# Designing a minibinder against a Telluria group lysozyme

Target lysozyme sequence: MASLKRTSVTSPNAGMTMSSMARARMRATEKVMLRYYNDMGKRKGNCTWGIGFYAHKGICSEDELARMVDAASVDIEYGKRIAEAERRIKLKVRVALTQDQFDGLVSFTYNTTNVANQPVYDALNGKNFPRAAQIMSDSVYVRLKGKKKLASGLVARRAEESAPFHAVKTNAAASSKQEEVHGPN

Starting binder sequence: SDAEFLDENGWGFEIEADDPDDLDSKATAYVYNYNTGRQEEYDFETLAEALEYLREAVEHVRELLQ

Folding the sequences together gives this model.
Amino acid sequence: MASLKRTSVTSPNAGMTMSSMARARMRATEKVMLRYYNDMGKRKGNCTWGIGFYAHKGICSEDELARMVDAASVDIEYGKRIAEAERRIKLKVRVALTQDQFDGLVSFTYNTTNVANQPVYDALNGKNFPRAAQIMSDSVYVRLKGKKKLASGLVARRAEESAPFHAVKTNAAASSKQEEVHGPN
Amino acid sequence: SDAEFLDENGWGFEIEADDPDDLDSKATAYVYNYNTGRQEEYDFETLAEALEYLREAVEHVRELLQ
């Protein structure tokens, strides 16, 4: 039919939010700075605060570098950034996600660029959850001199984020969701 | 090493020099900030300047951790 689901209420993931447990786990992996800092080194990059929050283009002033930031302000901004990642998923992903899958995808979206995360959404929209998991778990490289180098600090994070997508098995003779009925215990 | 310290604390950092035995040769630093997701490459007229950038980045992170 031509008009199946067209509102945020009818989006398959419209009512979802990142679980408090996943939010706490992601927060624990972030290096929280209760201060302003330059994100590319002492005199390079953009002025940043908290958990990678953009303050302004160009390096911080000396006054900014001396300024402390309270934890409540960091928590508020963190929630705003999580909401942005959630909104992107709700707009881009047309298949229903479990809570664990949504949590992992929010964490991944939060920590990647739009160019890097779009292929994951495309795989999910093609109902290829194993491919989505593979793309997520392989997103552990940075570009150095045009070559990929392993960013070792991302490996555990990407494994945790992708794990809920590996558990889904596809039945070639029927809907893929039919294979989800029993746990791996 | 200085690069390992940065990596453990959220900064990926590597220097590629035209001639690693010549401090006056050109070099490029590649930097990835794990918290922001930003990647940058910075060209330096000399390897000495790139090594100074590495040393300054280590100082910066040590100050943040205090």

All structures and outcomes here are computed rather than measured, so read every effect on binding as a prediction.

## The binder's helices and neighbouring strands

Problem 1. What does Leu64Thr do near the end of the binder's second helix?

Solution. The modelled interaction gets weaker. Leucine rests against target Met33, Arg35 and Tyr37, while the variant cannot be placed reliably. Threonine is probably too short and polar to cover this patch. The starting design remains the incumbent, the best so far and the basis for the next round.

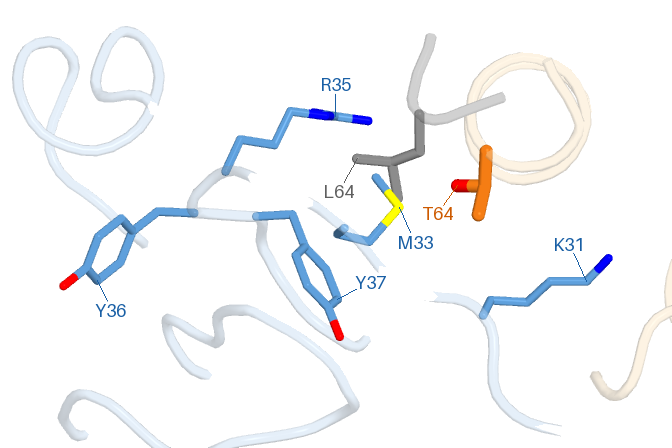
Leu64Thr beside target Met33, Arg35 and Tyr37, with the old side chain gray, the new one orange and target residues blue. Dashes in these pictures mark polar contacts in a single prediction; the text counts only contacts that most of the models share.

Problem 2. How does the binder fare with Tyr32Gln in its second strand?

Solution. Predicted binding holds about level, and the incumbent stays. Both side chains lie against target Val142, so this contact apparently does not require a ring.

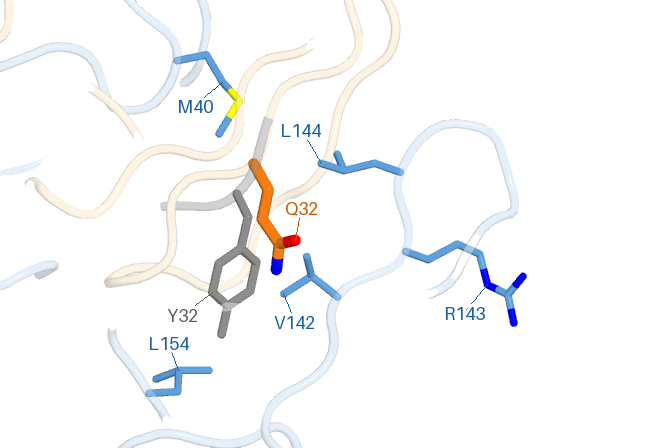
Tyr32Gln near target Val142, Arg143 and Leu144.

Problem 3. What follows from Asn33Asp, one position along?

Solution. The modelled interaction is essentially unchanged, and the swap is not kept. Asparagine only grazes target Asp39 and Met40, and aspartate finds no lasting partner, so there seems little to lose. Binder Leu65 gains contact with target Lys31 without evident benefit.

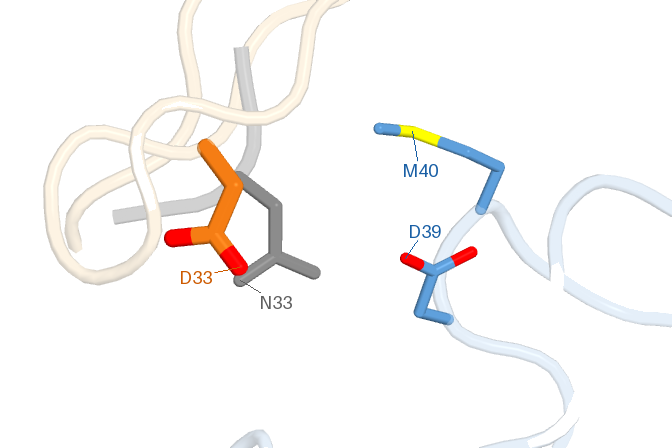
Asn33Asp beside target Asp39 and Met40.

Problem 4. Glu56Arg reverses a charge on the binder's second helix. What is the effect?

Solution. The modelled interaction becomes much weaker. Glutamate forms a salt bridge with target Arg43, and arginine plausibly turns that attraction into repulsion, although the variant has no dependable placement to confirm this. Glutamate stays.

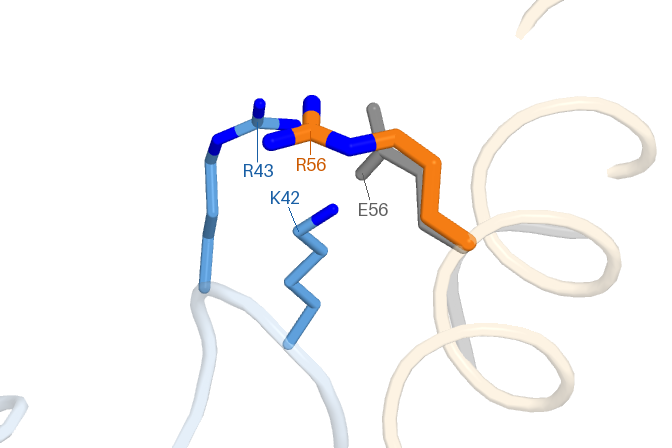
Glu56Arg, laid onto the earlier design's pose, near target Lys42 and Arg43.

Problem 5. What happens when Asp7Leu/Glu16Tyr/Tyr53Thr alters the binder's first helix, first strand and second helix together?

Solution. Predicted binding weakens sharply, and the set is dropped. In the incumbent, Asp7 hydrogen bonds to target Ser152 and Glu16 lies against target Lys145. Binder Tyr53 bonds to the backbone of target Met40 and leans on target Lys44. The variant's position is uncertain, and the loss cannot be assigned to any single swap.

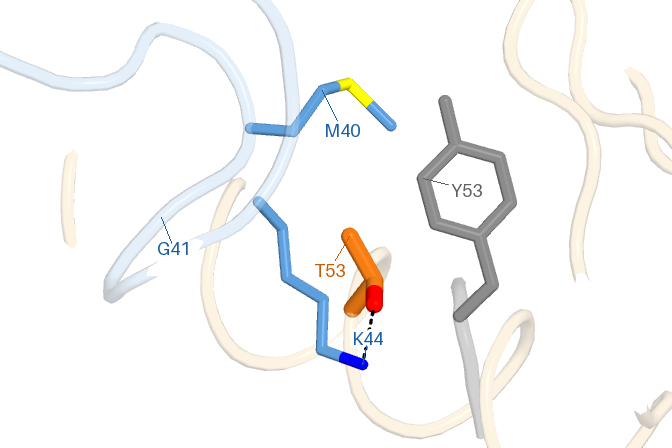
Tyr53Thr near target Met40, Gly41 and Lys44.

Problem 6. His60Tyr exchanges one ring for another on the binder's second helix. Does it matter?

Solution. Yes, the modelled interaction gets stronger, making this the incumbent. Like histidine, tyrosine hydrogen bonds to the backbone of target Asn38 and meets target Gly41 and Lys42. Contact with target Tyr37 goes, while binder Thr36 gains a hydrogen bond to target Asp39. The larger ring may fit this target loop better, but the contacts do not settle the reason.

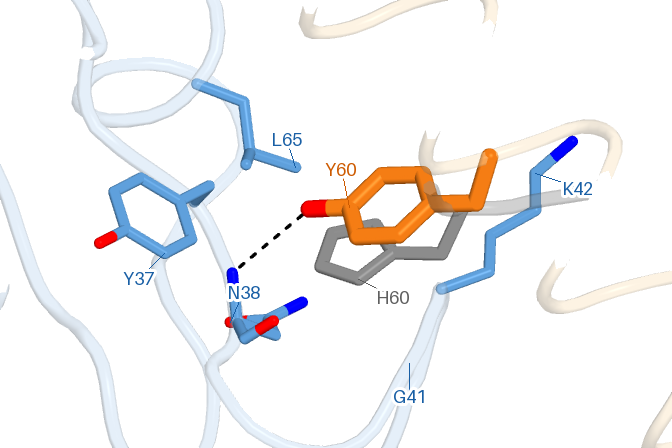
His60Tyr among target Tyr37, Asn38, Gly41 and Lys42.

## The binder's third strand, loops and helices

Problem 7. What does Glu40Thr do in the binder's third strand?

Solution. A far weaker modelled interaction results, so glutamate is retained. It lies against target Met40, whereas the variant has no trustworthy placement. Glutamate's methylene groups may supply a packing surface that short, branched threonine cannot match.

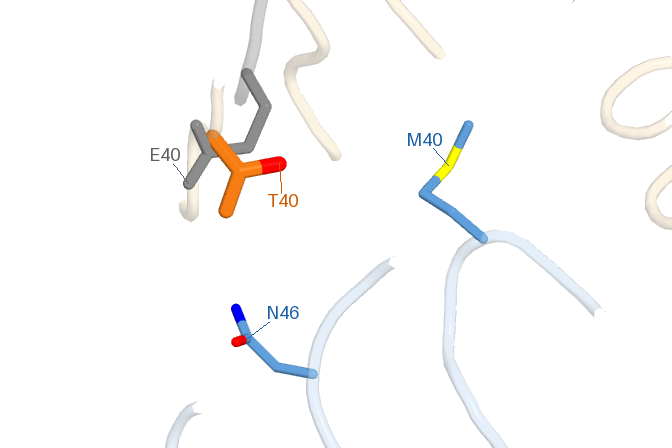
Glu40Thr near target Met40 and Asn46.

Problem 8. Ala3Lys/Tyr34Ile/Ala57Leu changes the binder's first helix, a loop and its second helix. How does the combination compare?

Solution. Predicted binding strengthens, and all three swaps enter the incumbent. Binder position 3 has no persistent target contact before or after. Binder Ile34 keeps the hydrogen bond from its backbone to target Asn111 and the packing against target Gly153 and Leu154. It gives up tyrosine's contact with target Ala151 and bonds to the backbone of target Ser152 and Gly153. Binder Leu57 now brushes target Met40 and Gly41.

Elsewhere, binder Asn35 gains target Glu30 and Asn111 as partners while losing its bond to target Lys31, and binder Arg38 reaches target Met40. Binder Asp7 and Asn33 lose hydrogen bonds. The loop may settle more favorably, but no swap can take the credit alone.

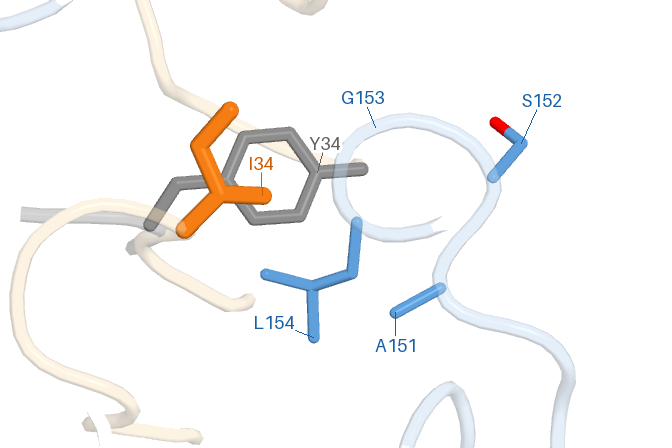
Tyr34Ile beside target Ala151, Ser152, Gly153 and Leu154.

Problem 9. What is the result of Tyr42Arg in the binder's third strand?

Solution. The modelled interaction gets much weaker, and the incumbent stands. Tyrosine covers target Met40 and Lys44. Arginine still touches the lysine but loses the methionine and brings positive charges together. Both changes probably hurt, despite new hydrogen bonds from binder Asn33 and Thr36 to target Asp39.

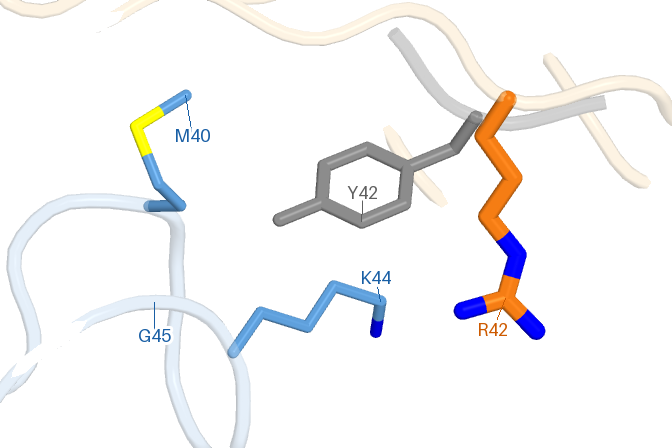
Tyr42Arg near target Met40, Lys44 and Gly45.

Problem 10. How does Lys26Pro/Leu57Met/Tyr60Gln, in a binder loop and the second helix, turn out?

Solution. It weakens the modelled interaction and is set aside. Binder position 26 has no stable target partner either way, and Met57 sits more fully against target Met40 and Gly41. Binder Gln60 preserves the bond to the backbone of target Asn38 but loses target Lys42. Removing the ring may be costly, though the accompanying swaps and shifts elsewhere leave the cause open.

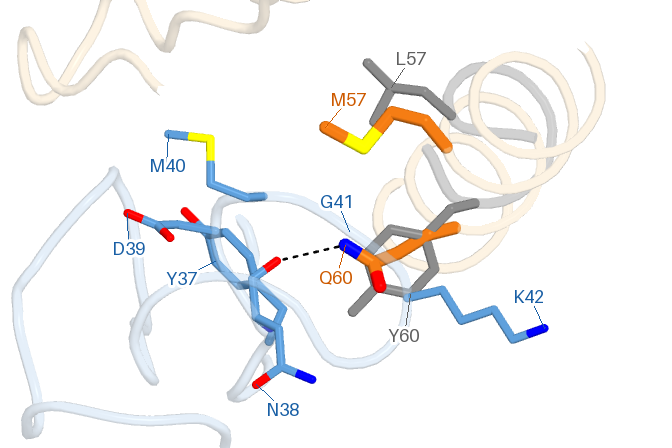
Tyr60Gln and Leu57Met near target Asn38, Met40, Gly41 and Lys42.

Problem 11. What if binder position 42 takes a neutral amide, through Tyr42Gln?

Solution. Predicted binding is far weaker, so tyrosine stays. Glutamine hydrogen bonds to target Lys44 but loses the ring's packing there and against target Met40. Binder Asn35 also loses contacts. Since glutamine is uncharged, lost packing is a better shared explanation for this round and Tyr42Arg than repulsion.

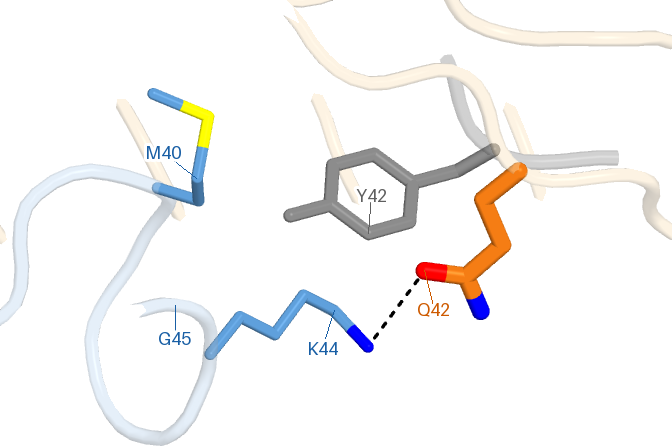
Tyr42Gln near target Met40, Lys44 and Gly45.

Problem 12. Does Gln39Ser, also in the binder's third strand, make a difference?

Solution. The modelled interaction hardly changes, and the incumbent remains. Serine keeps contact with target Val142 but loses target Leu144 and the bond to the backbone of target Arg143. New contacts elsewhere with target Asp39 and Asn46 may compensate. The bond from binder Asn35 to target Asn111 also disappears, suggesting that its loss alone need not be costly.

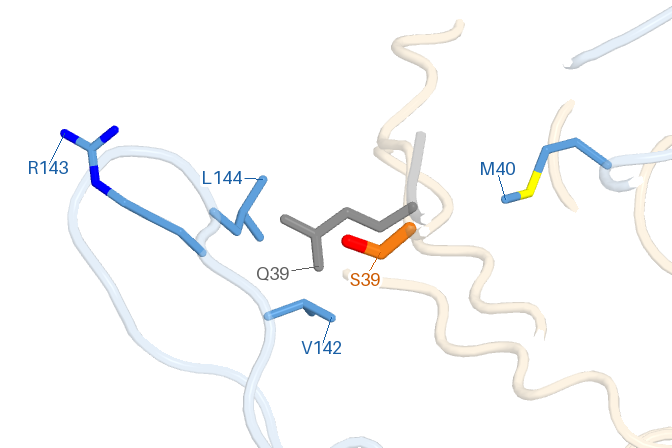
Gln39Ser beside target Val142, Arg143 and Leu144.

Problem 13. What comes of Glu41Lys on the same strand?

Solution. The modelled interaction weakens, and the swap is discarded. Glutamate lies against target Lys145 and hydrogen bonds to its backbone, while lysine holds no consistent contact. A positive side chain probably suits this lysine-rich stretch of the target poorly.

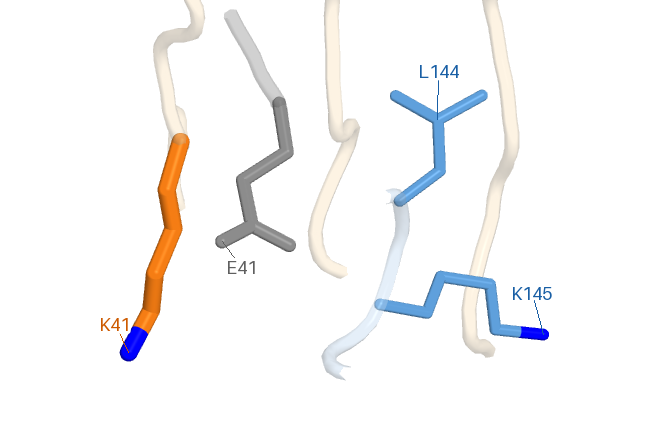
Glu41Lys beside target Leu144 and Lys145.

## Aromatic positions across the interface

Problem 14. Glu8Lys/Tyr30Phe/Tyr60Arg spans the binder's first helix, second strand and second helix. What happens?

Solution. Predicted binding becomes much weaker, and none of the swaps is kept. Binder position 8 loses a faint touch on target Lys31, while Phe30 keeps target Leu144 and adds target Lys145. Binder Arg60 still bonds to target Asn38 but loses target Lys42, perhaps through repulsion. Binder Trp11 also parts from target Met33, Tyr37 and Asp39. The individual effects cannot be separated.

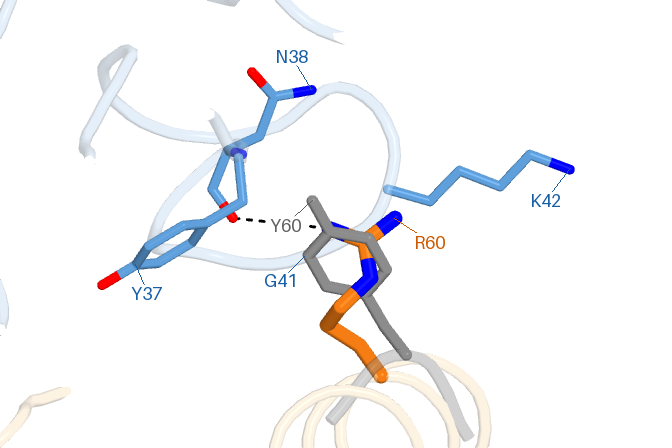
Tyr60Arg among target Tyr37, Asn38, Gly41 and Lys42.

Problem 15. Tyr42Phe removes a hydroxyl from the binder's third strand. How does the design respond?

Solution. The modelled interaction stays about the same, leaving the incumbent in place. Phenylalanine covers target Met40 and Lys44 as tyrosine does. Taken with the arginine and glutamine variants, this suggests that the ring matters and the hydroxyl is dispensable.

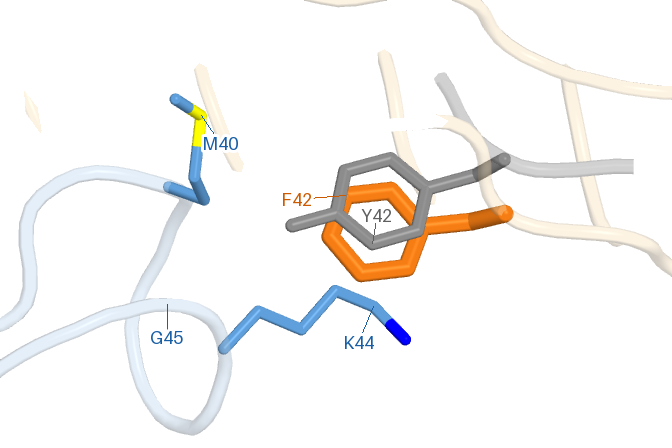
Tyr42Phe near target Met40, Lys44 and Gly45.

Problem 16. What does Tyr32Trp do in the binder's second strand?

Solution. The modelled interaction grows stronger, and the swap is kept. By this stage, tyrosine touches target Val142 and Ala151 and bonds to the backbone of target Ser152. Tryptophan retains target Val142 and trades the others for target Leu144 and Lys149. Glutamine made little difference here in the starting design, so the gain plausibly comes from tryptophan's broader nonpolar reach.

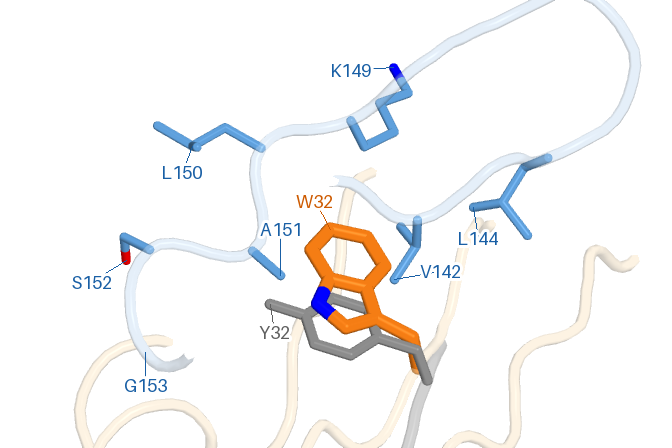
Tyr32Trp among target Val142, Leu144, Lys149, Ala151 and Ser152.

## The whole interface

The best design overall carries Ala3Lys/Tyr32Trp/Tyr34Ile/Ala57Leu/His60Tyr. Its modelled interaction is far stronger than the starting design's, and its interface is predicted with confidence.

Final binder sequence: SDKEFLDENGWGFEIEADDPDDLDSKATAYVWNINTGRQEEYDFETLAEALEYLRELVEYVRELLQ

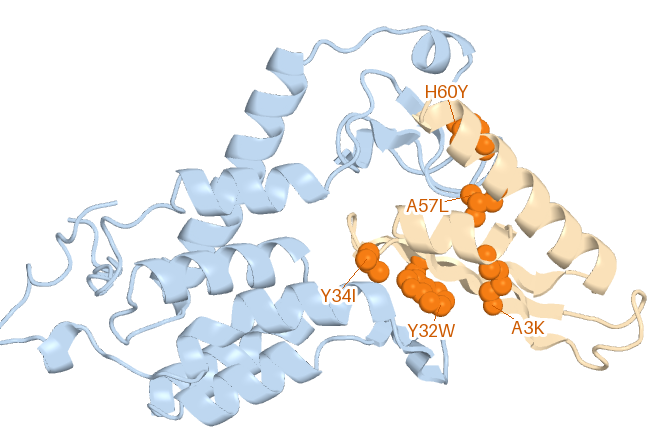
The final complex, with the target pale blue, the binder pale orange and side chains that differ from the start as orange spheres.

The predictions favor a binder that packs around the target stretch from Asn38 to Lys44. That calls for an aromatic ring at binder position 42, glutamate over threonine at 40 against target Met40, and tyrosine at 60 to combine packing with a bond to the target backbone. Binder Tyr53 also meets this stretch, though it is never tested alone.

To either side, the predictions favor broad nonpolar contact: binder Trp32 against target Val142, Leu144 and Lys149, and binder Leu64 against target Met33, Arg35 and Tyr37. Binder Ile34 is supported only in company with Lys3 and Leu57.

Glutamate is preferred to a positive side chain at binder positions 41 and 56, although the latter's starting salt bridge is not among the final contacts. The changes to avoid are adding positive charge beside the target's lysines and arginines, and replacing the packing side chains at binder positions 40, 42 and 64 with smaller polar ones, even when a new hydrogen bond is on offer.